The binder covers a mostly helical patch of a superoxide dismutase from Candidatus Uhrbacteria, a surface of aromatic and charged side chains bordered by loops. The binder is a 63-residue helical miniprotein. All structures and outcomes here are computed predictions, with no laboratory measurement behind them.

Target sequence: MFSLPSLPFDSNALKEFLSKETFDYHHGKHHAGYVATLNAMIENTPWAEKTLEKIIEGTRGNTPSIFHPAAQHFNHAFFWNCLSSETQSIPESLQKRLSASFKSENEFTRIFTDTALALFGSGWIWLVQNPDTTLGILSTTNAETPVATSQKPLLTLDLWEHAYYIDYRNDRARFVENFWNHINWNYVTSLLS

Starting binder: MSEKDVEYYARAMSEENQLRFLEAVENGDEEKMEFYLLQFLPPDPELFEGMVEYFKEKRRRER

The predicted pose of the binder on its target:
């Protein structure tokens, strides 16, 4: 059975990016709701004994009533760890990996931003590590996730309107622009292999 | 259900999404109602009913 993780920062700590009110609902209602739904759906099933990643792997493409809340629970928990109340520089080791995969850090930023703004509807934008150790950018629709695939998630941003509409309205571009100053680059770097 | 939660989500949904949600409700289109629930609302049946009542009352007043 799963629990709602605490935010790894005070819900007031990122007010130049996302309001406390947005976190109160995004974490306290949306993420909490996915955890509650997941627990209700897996109770008295073999899934109750599995890790979140195993549930996502085993239900993708066949059991949407379990896959959706499981994937969203992972995506949101991962997203909170990607955020930082303090501006961080990108560690040199990650800078080198970004430059190797995208030609430059600036090109990485451009591709990530363009991909995020091109996503139609609800979903997520990801930085991932491929099996050949190159880095990639992808977007996923709705609850989909790179978890339990050949790609390893390193960074994500929630592009569902519930993530930003109170603070930014329809201005997803400004939301993505402000995101760059609030990424926990140390966490992202710690996930490199 | 908290009126604060209903008022929050009323502000958190664009006017277009509010209209599409209400159209699904009025047409009895359960598939679209579920689609919009998953897109904009947490999985909370009492909140869903509160949002339906909120938008129906708003539309009635604007007539």

Each trial alters the parent sequence, meaning the best design up to that point.

## Trial 1

Problem: Binder Y8 rests against target E21, Y25 and I166. Binder R11 forms a salt bridge with E21, touches I166 and makes a backbone hydrogen bond with R169. Might the Y8N/R11K variant be expected to bind more poorly?

Solution: Yes, much poorer binding is expected, and the variant cannot be placed reliably on the target. Asparagine lacks tyrosine's broad ring, and lysine keeps arginine's charge with less reach, so either could be responsible.

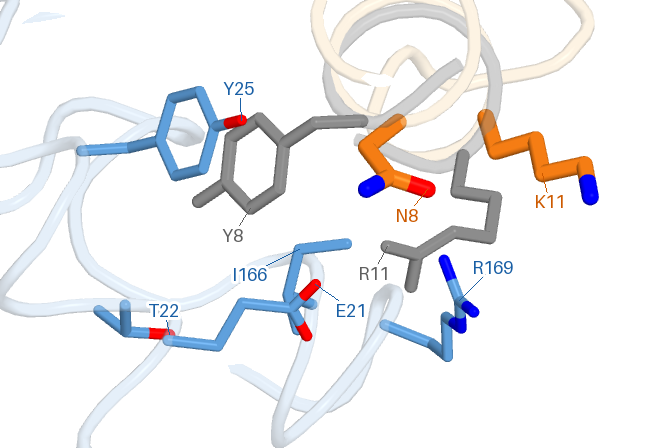
Y8N and R11K overlaid on the parent's pose near target E21, Y25, I166 and R169, with old side chains gray, new ones orange and target residues blue. The close-ups each come from a single predicted structure, whose polar contacts are dashed; the description keeps to bonds found in a majority of the models.

## Trial 2

Problem: Binder Y9 lies against target Y25 and H30, hydrogen-bonding to the histidine, while binder F40 contacts target E161. Does Y9F with F40R compromise predicted binding?

Solution: Yes, severely, and no dependable binding mode emerges. Y9F removes a hydrogen-bonding hydroxyl. Arginine might seem a natural partner for E161, but it replaces a hydrophobic ring with a charge that is costly to bury. Either change may matter.

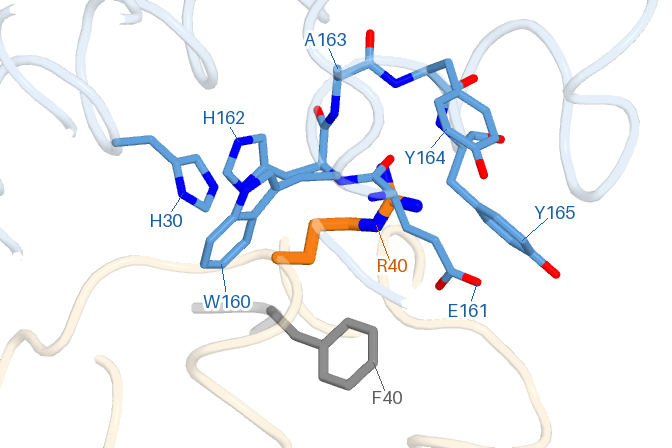
F40R overlaid on the parent's pose near target H30, W160, E161 and H162.

## Trial 3

Problem: Binder D5 touches and hydrogen-bonds to target Y25 and forms a salt bridge with K29. Binder M13 only grazes target Y165. Is D5N with M13I predicted to make the binder stick better?

Solution: No, predicted binding is far worse, and the binder's position becomes uncertain. Neutral asparagine cannot keep the salt bridge, a plausible cause, though a branched isoleucine could also disturb the binder's loop.

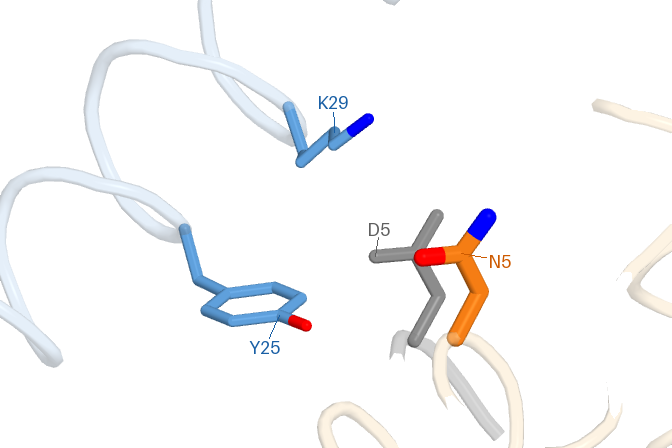
D5N beside target Y25 and K29.

## Trial 4

Problem: Binder A12 sits against target I166, and binder P42 against target K29 and H30. Can I order A12R with P42G without expecting to lose binding?

Solution: No, binding likely drops steeply, and no trustworthy complex is predicted. Arginine may be too large for alanine's place, while glycine gives up proline's contact surface and rigidity.

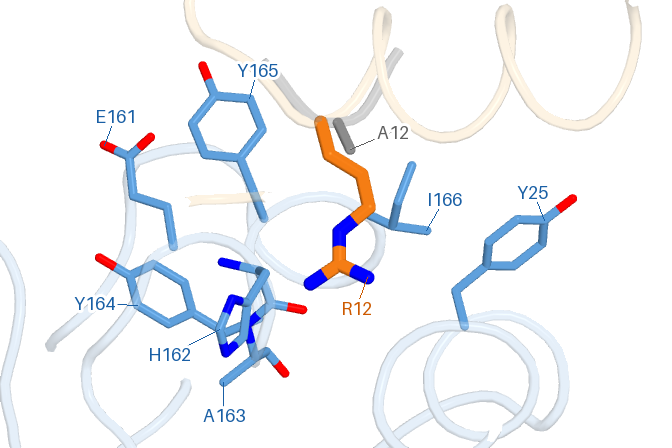
A12R overlaid on the parent's pose near target Y25, Y165 and I166.

## Trial 5

Problem: Binder Y9 contacts target Y25 and hydrogen-bonds to H30, while binder L38 just brushes target Y34, H68 and W160. Weaker or stronger in the prediction: the binder with Y9F and L38F?

Solution: Much weaker, with no settled placement. Both variants containing Y9F fare badly, which suggests that the hydrogen bond to H30 matters, although Y9F never appears alone.

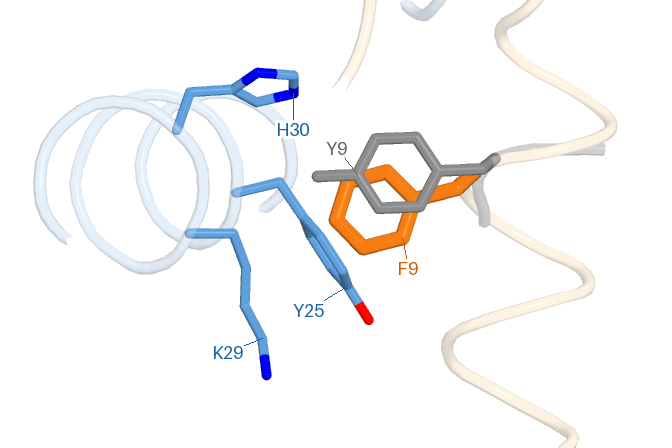
Y9F overlaid on the parent's pose beside target Y25, K29 and H30.

## Trial 6

Problem: Binder L38 lies at the fringe of target Y34, H68 and W160, and binder F40 meets target E161. Does L38F with F40Y weaken the modelled interaction?

Solution: Yes, it weakens it greatly, leaving the docking uncertain. Both substitutions enlarge side chains on the binder's third helix, so crowding is a possible explanation.

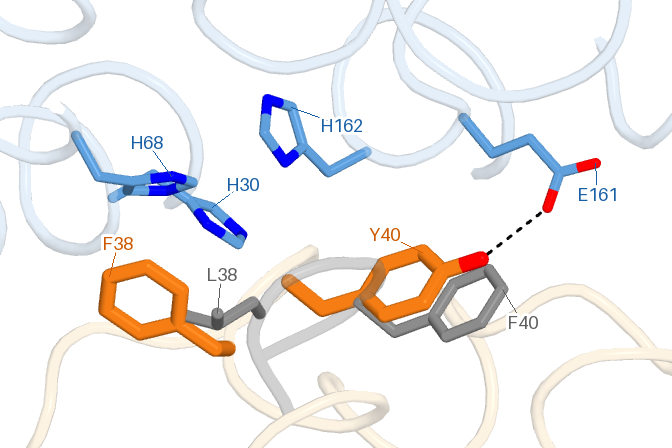
F40Y and L38F near target H30, H68, E161 and H162.

## Trial 7

Problem: Binder S14 rests on target Y165, and binder Q39 hydrogen-bonds to target S122 and N142. Might the S14T/Q39F variant be expected to bind more poorly?

Solution: Yes, far poorer binding is expected, and the model finds no convincing arrangement. Threonine adds a methyl group in a loop against the target, and phenylalanine gives up glutamine's polar bonds. This pair cannot show which matters.

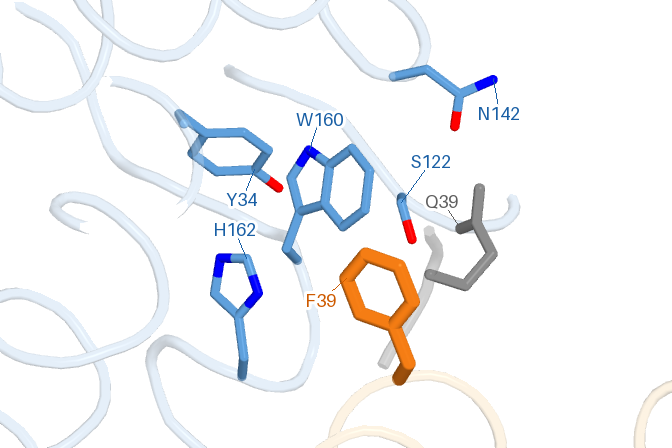
Q39F among target Y34, S122, N142, W160 and H162.

## Trial 8

Problem: Binder R20, in the second helix, and G50, in the fourth, have no lasting contact with the target. Does R20K with G50A compromise predicted binding?

Solution: No, it is an improvement, and both substitutions enter the parent sequence. Neither new residue engages the target, so contacts do not explain the gain. Alanine favors helices more than glycine does and may steady the fold.

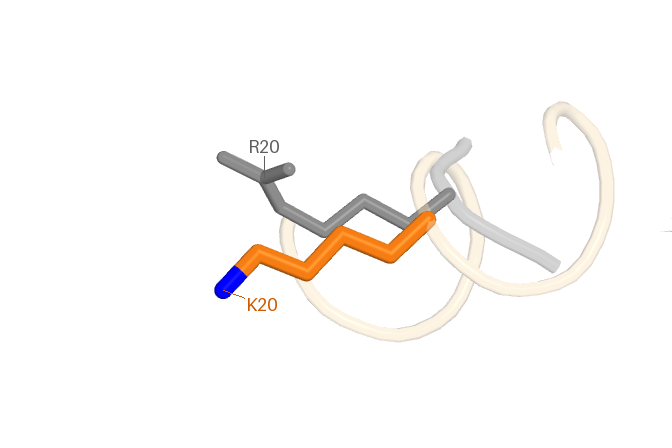
R20K, with no target residue close enough to draw.

## Trial 9

Problem: Binder L41 lightly touches target H30, and binder P42 lies against target K29 and H30. Is L41Q with P42D predicted to make the binder stick better?

Solution: No, predicted binding is much worse, with no reliable placement. Aspartate could in principle pair with K29, but this loop may need its nonpolar surface and stiffness. That would also fit the result with P42G.

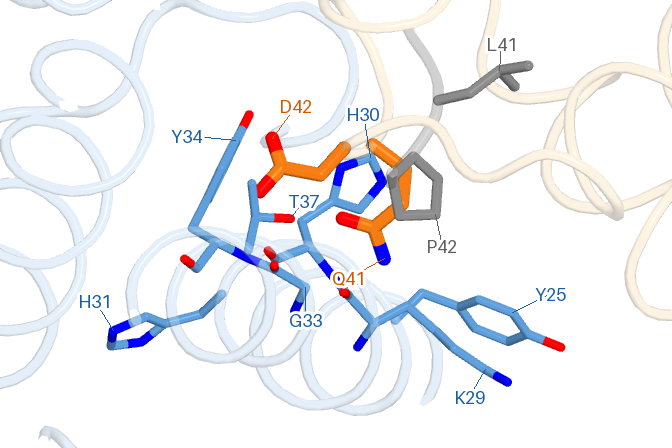
L41Q and P42D overlaid on the parent's pose near target K29, H30, G33 and Y34.

## Trial 10

Problem: Binder Y9 contacts target Y25 and H30, hydrogen-bonding to the latter. In the present parent sequence, binder Q39 hydrogen-bonds to target S122. Can I order Y9E with Q39F without expecting to lose binding?

Solution: Yes, predicted binding improves greatly, and both substitutions are carried forward. E9 gives up Y25 but keeps the contact and hydrogen bond with H30. F39 lies against target H68 and W160 and makes a backbone hydrogen bond with Y34. Binder F35 and F40 now also meet W160, and S14 gains a backbone hydrogen bond with E161.

The likely advantage is an aromatic cluster around W160, combined with a polar partner for H30. Neither substitution earns the credit alone. Q39F fares badly in trial 7, so its value may depend on the surrounding sequence, or S14T may be the problem there.

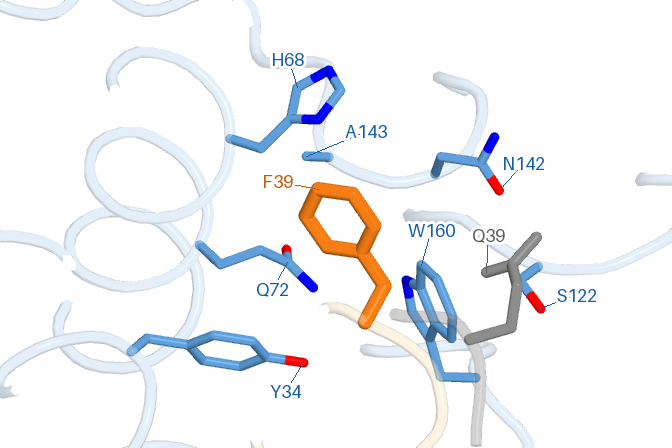
Q39F among target Y34, H68, S122, N142 and W160.

## Trial 11

Problem: Binder F35 rests on target W160, and binder L41 grazes target H30. Weaker or stronger in the prediction: the binder with F35H and L41F?

Solution: Much weaker. H35 still meets W160, F41 reaches K29 and H30, and binder L38, F39 and P42 pick up H68, E161 and G33, respectively. However, F39 loses Y34 and H68, and F40 leaves W160. The aromatic cluster appears to shift, and the added contacts seem not to compensate.

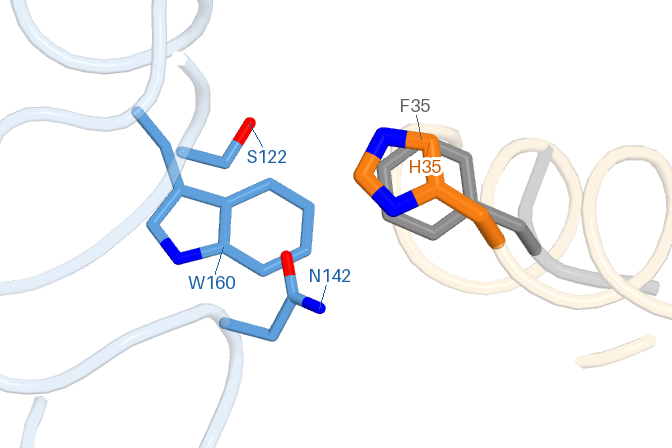
F35H beside target S122, N142 and W160.

## Trial 12

Problem: Binder F35 contacts target W160, while binder F40 contacts both W160 and E161. Does F35A with F40W weaken the modelled interaction?

Solution: Yes, it weakens it. A35 makes no lasting target contact, and W40 keeps W160 but loses E161. A larger ring at position 40 apparently cannot make up for the missing one at 35, and may itself fit less well.

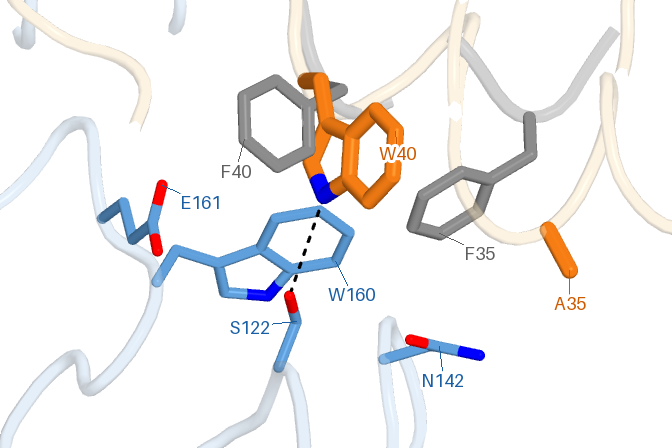
F40W and F35A near target S122, N142, W160 and E161.

## Trial 13

Problem: Binder D5 hydrogen-bonds to target Y25 and pairs with K29, and binder Y8 covers target E21, Y25 and I166. Might the D5I/Y8K variant be expected to bind more poorly?

Solution: Yes, much poorer binding is expected, and the complex is no longer modelled with confidence. Isoleucine cannot make aspartate's polar bonds, and lysine, though it might attract E21, lacks tyrosine's flat face. Along with trials 1 and 3, this suggests that the first helix is an anchor.

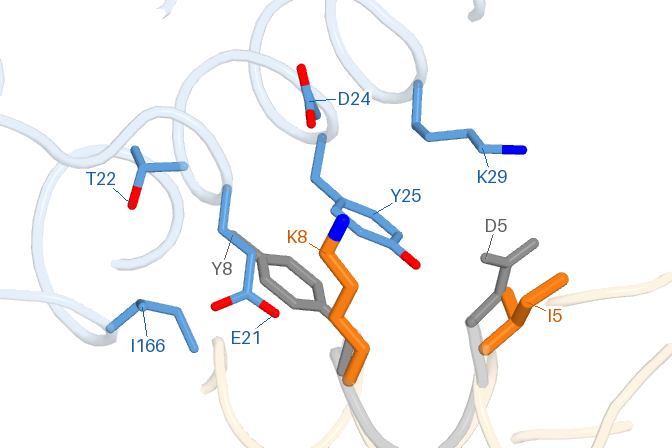
Y8K and D5I overlaid on the parent's pose near target E21, Y25, K29 and I166.

## Trial 14

Problem: Binder L38 brushes target Y34. Binder F39 makes a backbone hydrogen bond with Y34 and lies against H68 and W160. Does L38F with F39W compromise predicted binding?

Solution: Yes, badly. F38 takes over the backbone bond with Y34 and touches T37, as binder P43 now does. W39 contacts W160 and E161 and makes a backbone hydrogen bond with H30, but leaves H68. Binder F40 loses W160 and E161, and P42 loses K29. The extra bulk probably displaces the helix, consistent with the poor showing of every L38F variant.

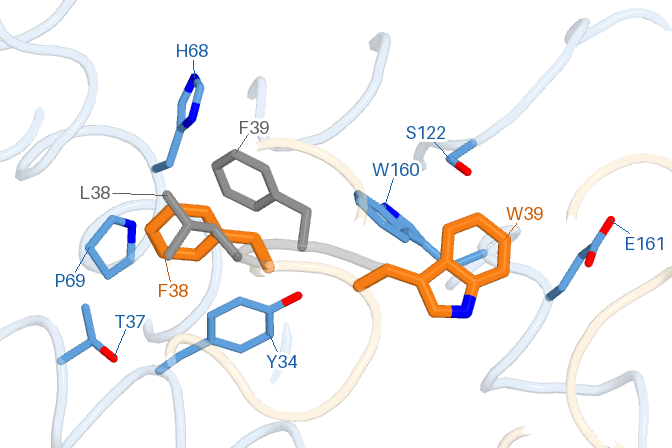
F39W and L38F near target Y34, T37, H68, W160 and E161.

## Trial 15

Problem: Binder K4 makes only glancing contact with target Y25, while binder E9 touches and hydrogen-bonds to target H30. Is K4R with E9G predicted to make the binder stick better?

Solution: No, predicted binding is worse. R4 gains a backbone hydrogen bond with Y25, but G9 has no lasting target contact. Binder Y8 now hydrogen-bonds to H30 and leaves E21, while D5 no longer rests on Y25. The backbone bond with Y34 passes from binder F39 to L38, and F39 bonds to H162 instead. Losing glutamate's link to H30, perhaps with glycine loosening the helix, may let the binder slip.

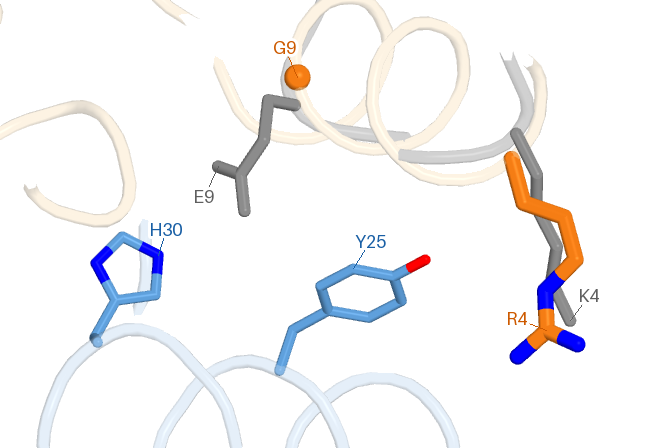
E9G and K4R beside target Y25 and H30.

## What the predictions favor

The best design comes from trial 10 and carries Y9E, R20K, Q39F and G50A. It is predicted to bind far better than the starting design, with a confidently modelled interface.

Final binder: MSEKDVEYEARAMSEENQLKFLEAVENGDEEKMEFYLLFFLPPDPELFEAMVEYFKEKRRRER

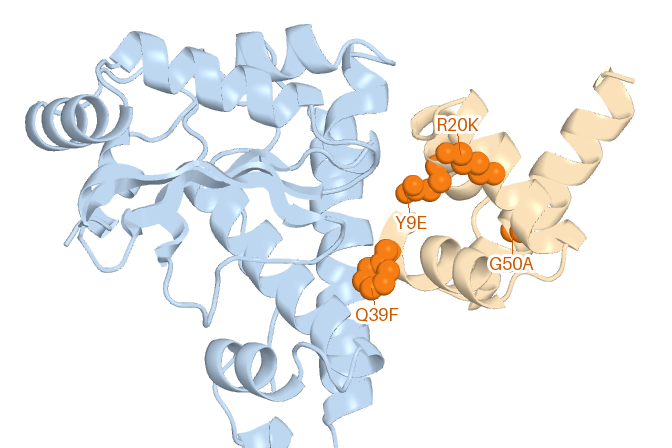
The final complex, with the target pale blue, the binder pale orange and the side chains that differ from the start shown as orange spheres.

Because substitutions come in pairs, preferences at single positions are inferences. On the binder's first helix, the predictions favor an acid at 5 for target Y25 and K29, tyrosine at 8 against E21, Y25 and I166, and a hydrogen-bonding partner for H30 at 9, with glutamate in the best design. They also favor keeping R11 for target E21 and a small A12 against I166. Binder S14 and N17 supply hydrogen bonds to target E161.

On the third helix, the predictions favor phenylalanines at 35, 39 and 40 gathered around target W160, followed by prolines at 42 and 43 against the target helix bearing K29, H30, G33 and Y34. They argue against removing the charge at 5, the ring at 8 or the proline at 42, against shrinking 35, and against larger side chains at 12, 38, 40 or 41 or tryptophan at 39.